User: What is the target, and where does the binder sit on it?

Reply: It is a RusA family crossover junction endodeoxyribonuclease from Pricia antarctica. The binder, a nanobody, is modelled against a mostly helical surface and neighbouring loops. All structures and binding outcomes here come from computation, not experiment.

User: Here are the sequences, each numbered sequentially, with no antibody numbering scheme.

Target: MKLTLPLPPSDNERLIVAWRQRRMILSKKYRDYKTTATSIILEQNPALFTQPLFAPTFENQLPIYIIFYLKDKRRDASDMLKCLLDVMKTLIYTDDKWVVPIFVAPYRIDKENPRVEVEISGGKDYI

Starting nanobody: QVQLQESGGGSVQAGGSLKLSCAASGRPLSTAMIGWFRQAPGQDREFVATISPSGRTNYADSVKGRFTISRDNAKNTGYLQMNSLKPEDTAVYYCAAKYLFDERTGEPQLYWGQGTQVTVSS

Backbone model:
Amino acid sequence: MKLTLPLPPSDNERLIVAWRQRRMILSKKYRDYKTTATSIILEQNPALFTQPLFAPTFENQLPIYIIFYLKDKRRDASDMLKCLLDVMKTLIYTDDKWVVPIFVAPYRIDKENPRVEVEISGGKDYI
Amino acid sequence: QVQLQESGGGSVQAGGSLKLSCAASGRPLSTAMIGWFRQAPGQDREFVATISPSGRTNYADSVKGRFTISRDNAKNTGYLQMNSLKPEDTAVYYCAAKYLFDERTGEPQLYWGQGTQVTVSS
Repeated sequence: MKLTLPLPPSDNERLIVAWRQRRMILSKKYRDYKTTATSIILEQNPALFTQPLFAPTFENQLPIYIIFYLKDKRRDASDMLKCLLDVMKTLIYTDDKWVVPIFVAPYRIDKENPRVEVEISGGKDYI
Repeated sequence: QVQLQESGGGSVQAGGSLKLSCAASGRPLSTAMIGWFRQAPGQDREFVATISPSGRTNYADSVKGRFTISRDNAKNTGYLQMNSLKPEDTAVYYCAAKYLFDERTGEPQLYWGQGTQVTVSS
């Protein structure tokens, strides 16, 4: 499957300190992102509403091919990976333990349309 | 902990209309993806429509232009307006709610209603 998603929040933006600082909770920024990204994914793949397509194991690892299109050079794209993988967990795949993120191109700049492009083929050799 | 109850099913002649409702209790629907699915006898359950918390909709090709999914968060209720009904729309219709955020370890995120029968006769 091929997906085009908005740029996720940075990893440090995923969680916030709750009142009284006794627990961490999901940030509004991450919750809004996950809602939007899930809607986009389900628009293309409605079957994912009911169950994930992949259950990766050590023997059948799931490569995810990734290209980031940044708005500018100020943001570190590696900081977005955690939120990107977390958003797809329990939706596209059951667990991210044996998911293999692969950056297939250098980071790009697209000020007009910042985005992440993701390809998931379910095979072990993607050419 | 979440219960979904469908209503509005019944029998109608081809070309008719029905409006299904899905009332939720236990959690606000405002944060859920709402889905409608259907199952005809001897077939697998098939996707009909979804609506996101922000109101983004998606439809199966077989129902596009005839069915409209909606939600009323104040009433904690989802809807499926079904127009121009055909005999092939005959099925049990299920409401589903998918909560995108698991606040408790091991809690299911997907809840189903018990279904409501829709019968479209020629």

What does G35D+L100I do?

Reply: This mutant scores far below the start, which remains the current lead. Originally, binder G35 in CDR1 grazes target F49, while L100 in CDR3 rests against target T35 and T38 and hydrogen-bonds through its backbone to K34. The mutant cannot be placed reliably, so its contacts are unknown. Burying a charge near an aromatic ring may be costly, but neither swap is isolated.

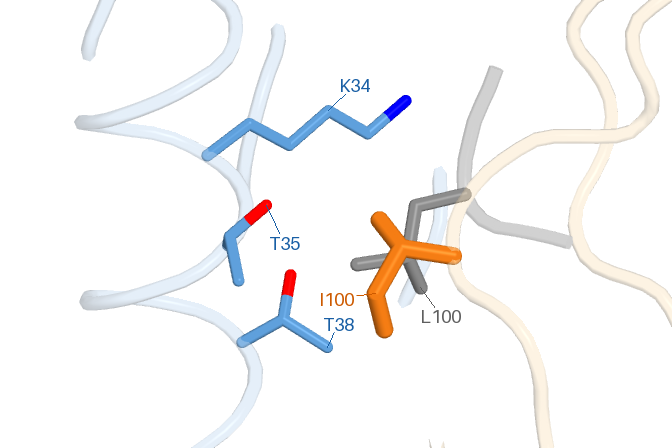
L100I beside target K34, T35 and T38, with the old side chain gray, the new one orange and target residues blue. The close-ups each come from a single predicted structure, whose polar contacts are dashed; the text counts only contacts that most of the models share.

User: What about R56V?

Reply: Predicted affinity increases, making this the current lead. In CDR2, arginine's salt bridge to target E43 gives way to valine packing against the same residue. Binder M33 and S52 also gain contact with E43, S52 with a hydrogen bond, while binder P53 leaves target T35 and binder N58 stops packing against E43. The shorter side chain may let the loop settle more favorably around the glutamate.

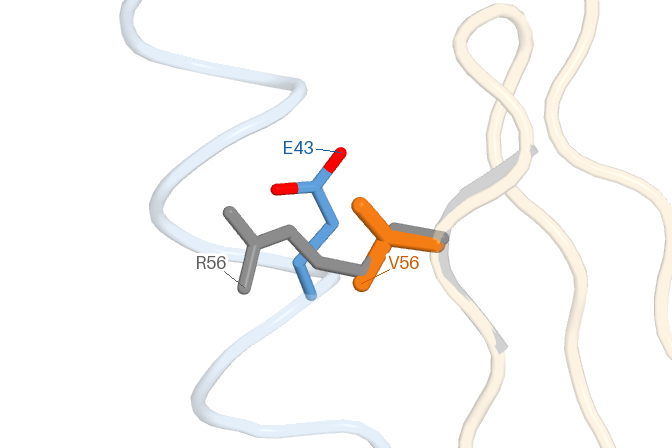
R56V beside target E43, with the old binder laid onto the new pose.

User: And G106L+E107D in CDR3?

Reply: It scores far below the current lead. Binder G106 has a backbone hydrogen bond to target K34, which leucine only brushes. Shortening E107 to aspartate keeps its contacts with target T90 but loses its salt bridge to K34. Binder M33 and S54 also lose contacts with target E43. A loosened hold on K34 plausibly contributes.

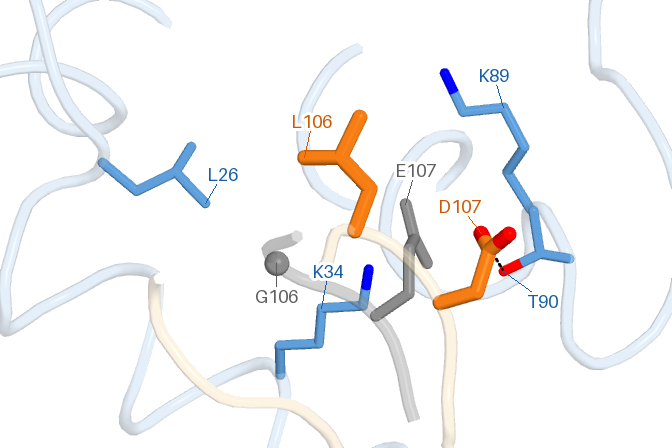
G106L and E107D near target L26, K34, K89 and T90.

User: How does E107T+L110I fare?

Reply: Predicted affinity decreases, so neither swap is kept. Threonine makes no stable contact where E107 engages target K34 and T90. Further along CDR3, L110 lies against target F49 and T50, but isoleucine reaches only F49. Binder K98 also loses its hydrogen bond to the target L48 backbone. Either swap could be responsible.

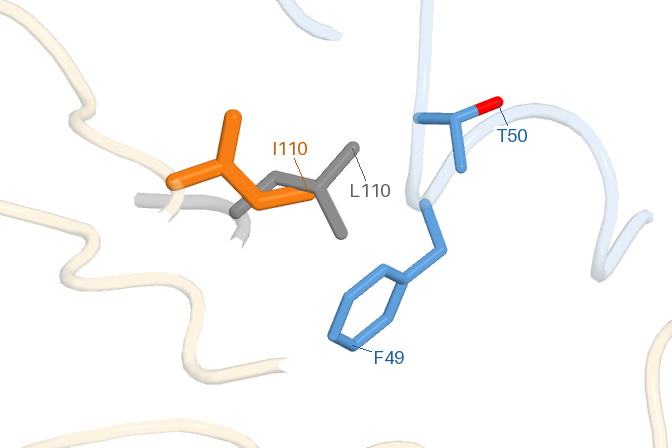
L110I beside target F49 and T50.

User: What happens with S54R+E107R?

Reply: This mutant scores above the current lead and replaces it. At CDR2 position 54, a hydrogen bond to target E43 becomes a salt bridge with added packing. R107 trades glutamate's bonds with target K34 and T90 for a salt bridge to D86 and a hydrogen bond to its backbone, though it lies near the target's positive K34 and K89. Pairing with acidic residues may outweigh that repulsion, but the credit cannot be divided.

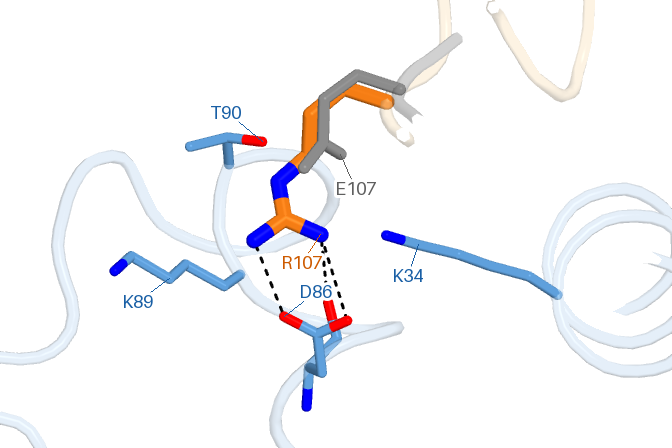
E107R among target K34, D86, K89 and T90.

User: And T31D+F101L?

Reply: Predicted affinity increases, and both swaps join the current lead. Binder position 31 in CDR1 has no lasting target contact before or after. In CDR3, F101 touches target L26, R31 and K34, whereas leucine keeps only R31. Binder R107 gains packing against target K89. These contacts do not clearly explain the gain.

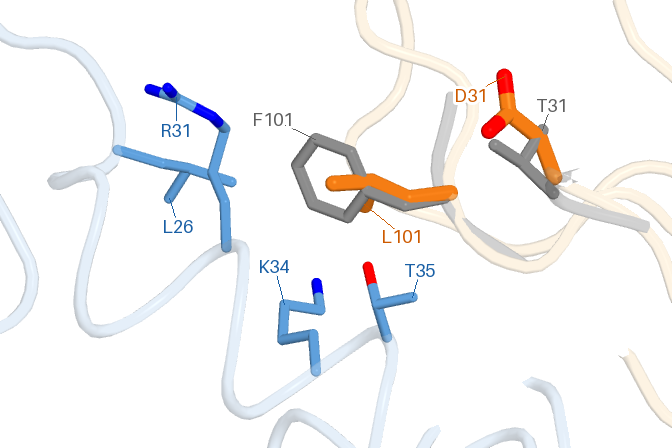
F101L and T31D with target L26, R31, K34 and T35.

User: What does G106D+L110I do?

Reply: It brings a large decrease in predicted affinity and is dropped. Aspartate keeps the backbone hydrogen bond to target K34 and adds a salt bridge, but sits near the target's similarly negative D86. Isoleucine again loses target T50. The bonds from binder K98 to target L48 and from binder E103 to target R31 also disappear. Repulsion, reduced loop flexibility and lost packing are all possible causes.

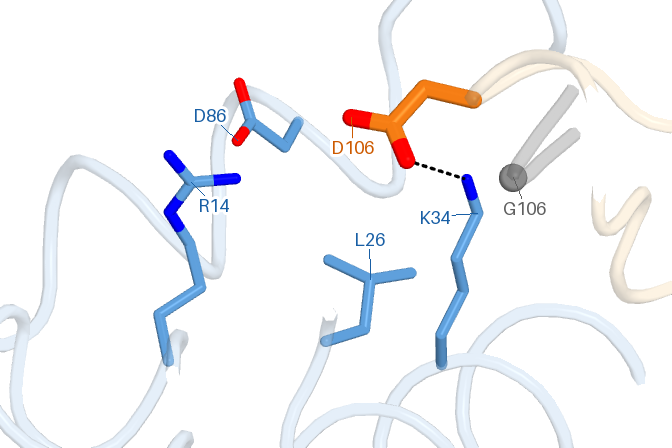
G106D near target R14, L26, K34 and D86.

User: What about R107Q alone?

Reply: It scores about level with the current lead, so arginine stays. Glutamine gives up the bonds to target D86, but hydrogen-bonds to K34 and T90 and removes a positive charge from beside the lysines. These effects may cancel, suggesting the D86 salt bridge is replaceable.

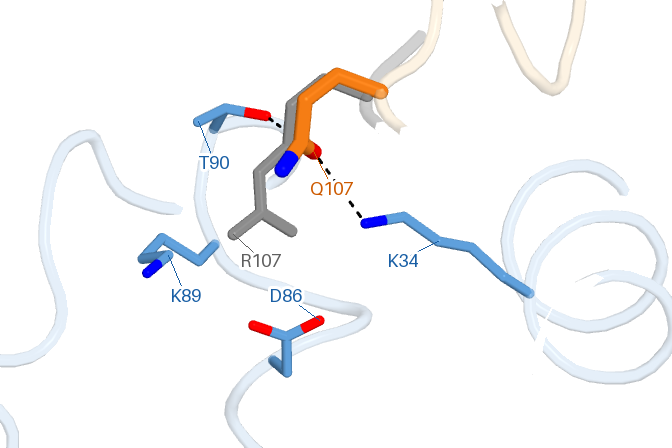
R107Q among target K34, D86, K89 and T90.

User: And M33I in CDR1?

Reply: Predicted affinity is essentially unchanged, and methionine is retained. Both side chains meet target L42 and F49, while only methionine reaches E43. The hydrophobic contacts seem to be the ones that matter here.

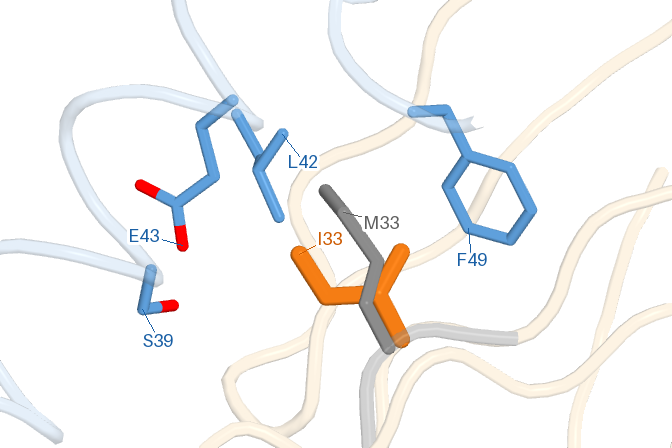
M33I near target S39, L42, E43 and F49.

User: How about V56I?

Reply: The mutant scores much the same, leaving valine in place. Isoleucine leans against target E43 as valine does, while binder R107 loses its packing with target K89. The extra carbon appears to fit without adding anything useful.

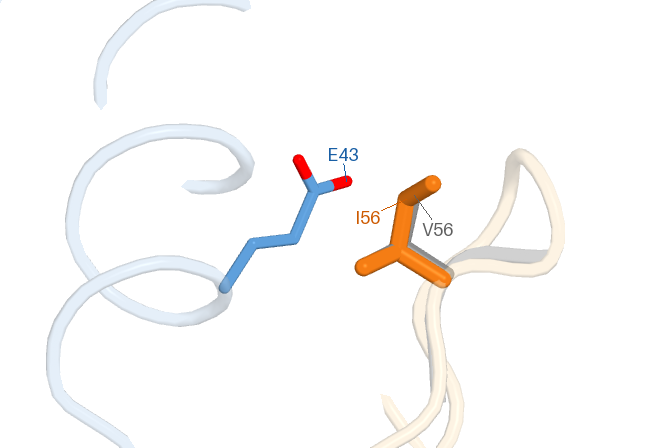
V56I beside target E43.

User: What does G35V do?

Reply: It scores below the current lead. Valine makes fuller contact with target F49 than glycine does, but binder T50 loses that ring and binder K98 loses its hydrogen bond to the target L48 backbone. Glycine probably leaves room for F49 to nestle among the surrounding side chains, so filling the space disturbs other contacts.

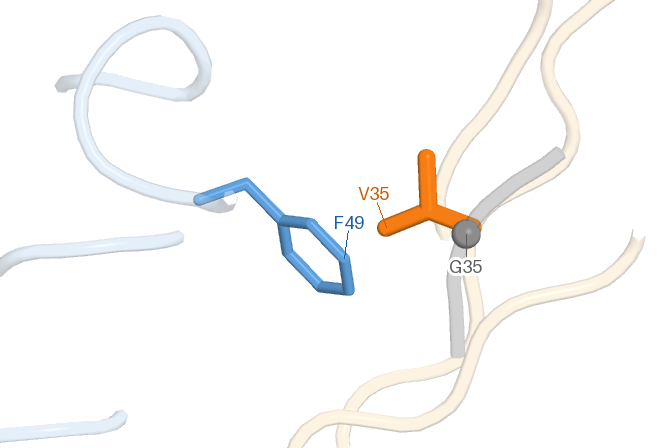
G35V beside target F49.

User: And S52D+P53E in CDR2?

Reply: Predicted affinity decreases sharply. S52 hydrogen-bonds to target E43, whereas aspartate bonds to target S39 and touches T35. Position 53 shifts its glancing contact from target S39 to T35. Despite some new contacts elsewhere, binder M33 and V56 lose their packing with E43, and R54 loses its salt bridge. The added negative charges may push the loop off the glutamate, and losing proline may also reshape it.

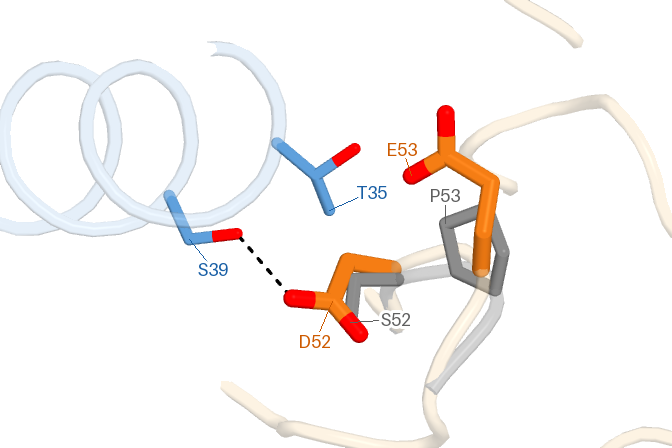
S52D and P53E near target T35 and S39, with the old binder laid onto the new pose.

User: What about G35Y+R54H?

Reply: This pair scores far below the current lead. Tyrosine presses against target F49, which glycine hardly meets, but binder M33 loses target F49 and E43, and framework F37 loses target T50. Histidine hydrogen-bonds to target S39 in place of arginine's salt bridge to E43. Crowding and lost charge pairing could both contribute.

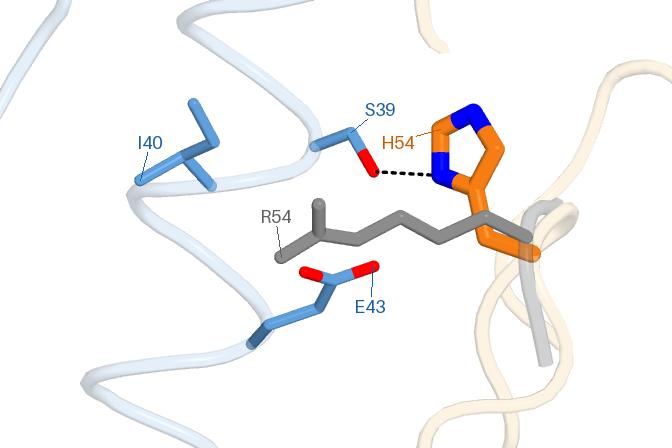
R54H near target S39, I40 and E43.

User: How does V56T+L110K fare?

Reply: Predicted affinity decreases greatly. Threonine still touches target E43, and lysine keeps leucine's contacts with target F49 and T50, even adding a hydrogen bond to the latter's backbone. The contacts therefore do not explain the result. One possibility is the cost of stripping water from polar groups placed where hydrophobic ones sat.

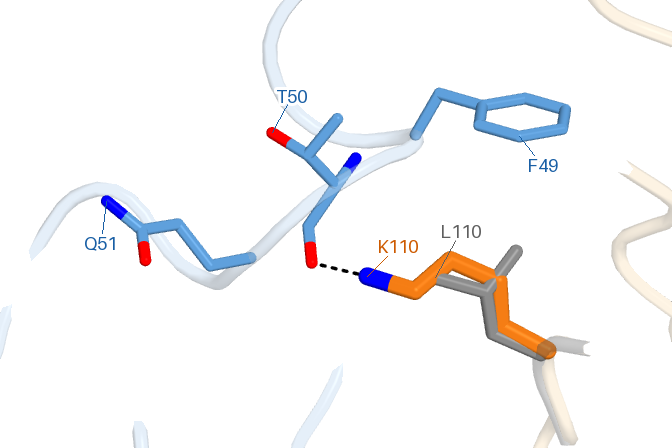
L110K near target F49, T50 and Q51.

User: And A97W+K98W in CDR3?

Reply: The mutant scores far below the current lead. Before the swaps, binder A97 skims target F49, while K98 lies along target L42 and F49 and hydrogen-bonds to the L48 and F49 backbones. No dependable arrangement emerges with the tryptophans. They are probably too bulky, and cannot reproduce lysine's slender chain and charged tip.

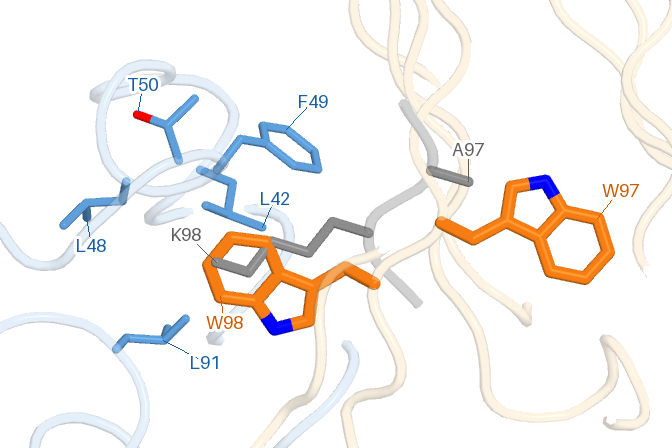
A97W and K98W near target L42, L48, F49, T50 and L91.

User: What does L100T do?

Reply: There is a large decrease in predicted affinity. Leucine spans target T35, T38 and S39. Threonine keeps T35 and T38 and adds a hydrogen bond to T35, but no longer reaches S39, and binder P108 loses target T38. This single swap suggests that hydrophobic coverage of the helix is worth more than the new polar bond.

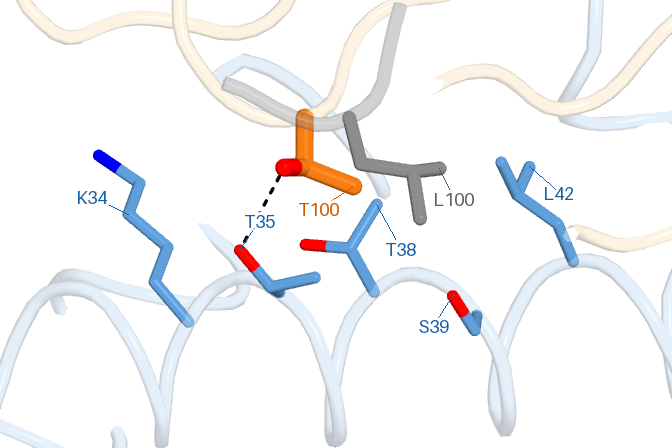
L100T beside target K34, T35, T38, S39 and L42.

User: What about A96W+P108M?

Reply: It scores far below the current lead, which stands. In CDR3, A96 normally touches target F49 and P108 touches target T38. The mutant's placement is too uncertain to read contacts from. Tryptophan may crowd F49, and removing proline may loosen the loop, but the effects cannot be separated.

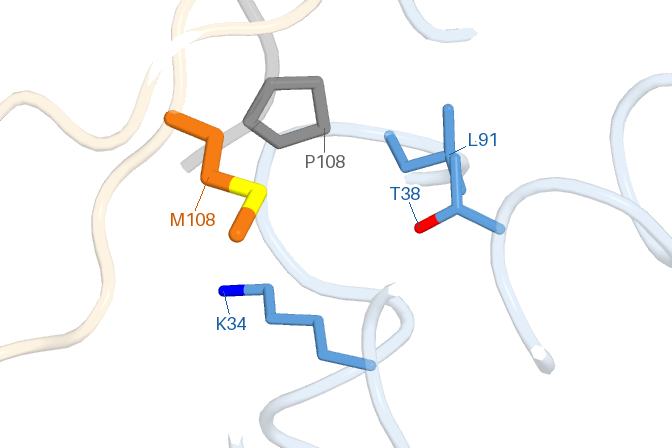
P108M near target K34, T38 and L91.

User: Which design comes out best overall?

Reply: The one carrying T31D+S54R+R56V+F101L+E107R. It scores far above the start, and its interface is predicted with confidence.

Final nanobody: QVQLQESGGGSVQAGGSLKLSCAASGRPLSDAMIGWFRQAPGQDREFVATISPRGVTNYADSVKGRFTISRDNAKNTGYLQMNSLKPEDTAVYYCAAKYLLDERTGRPQLYWGQGTQVTVSS

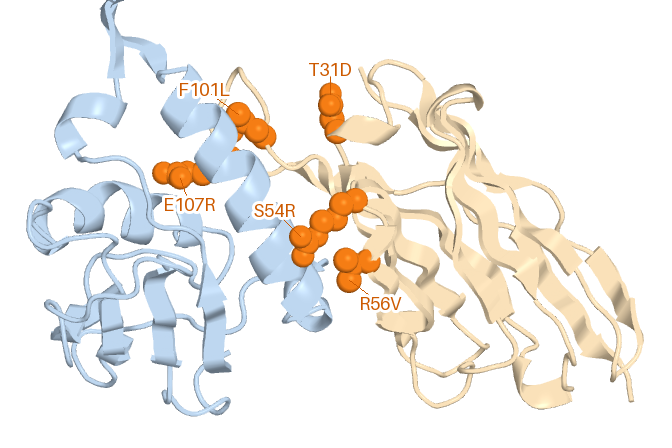
The whole final complex, with the target pale blue, the binder pale orange and side chains that differ from the start as orange spheres.

User: So what does this target want from a binder?

Reply: The predictions favor a roomy, largely hydrophobic pocket for target F49, lined by binder M33, F37, T50, A96, K98 and L110. Glycine is preferred at binder position 35, while 33 also accepts isoleucine. Binder K98 adds hydrogen bonds to the target backbone.

Around target E43, they favor a CDR2 with a hydrogen-bonding serine at 52, arginine at 54, and valine or isoleucine at 56. Along the target helix from K34 to S39, they favor binder leucine at 100, with glycine at 106 and proline at 108 retained. Binder position 107 suits a long polar side chain, either arginine or glutamine.

The clearest things to avoid in the binder are filling the space at 35, threonine at 100 and arginine at 56. Acidic residues at 52 and 53, tryptophans at 96 to 98, and replacements for G106 or L110 also accompany lower predicted affinity, though only paired swaps support those warnings.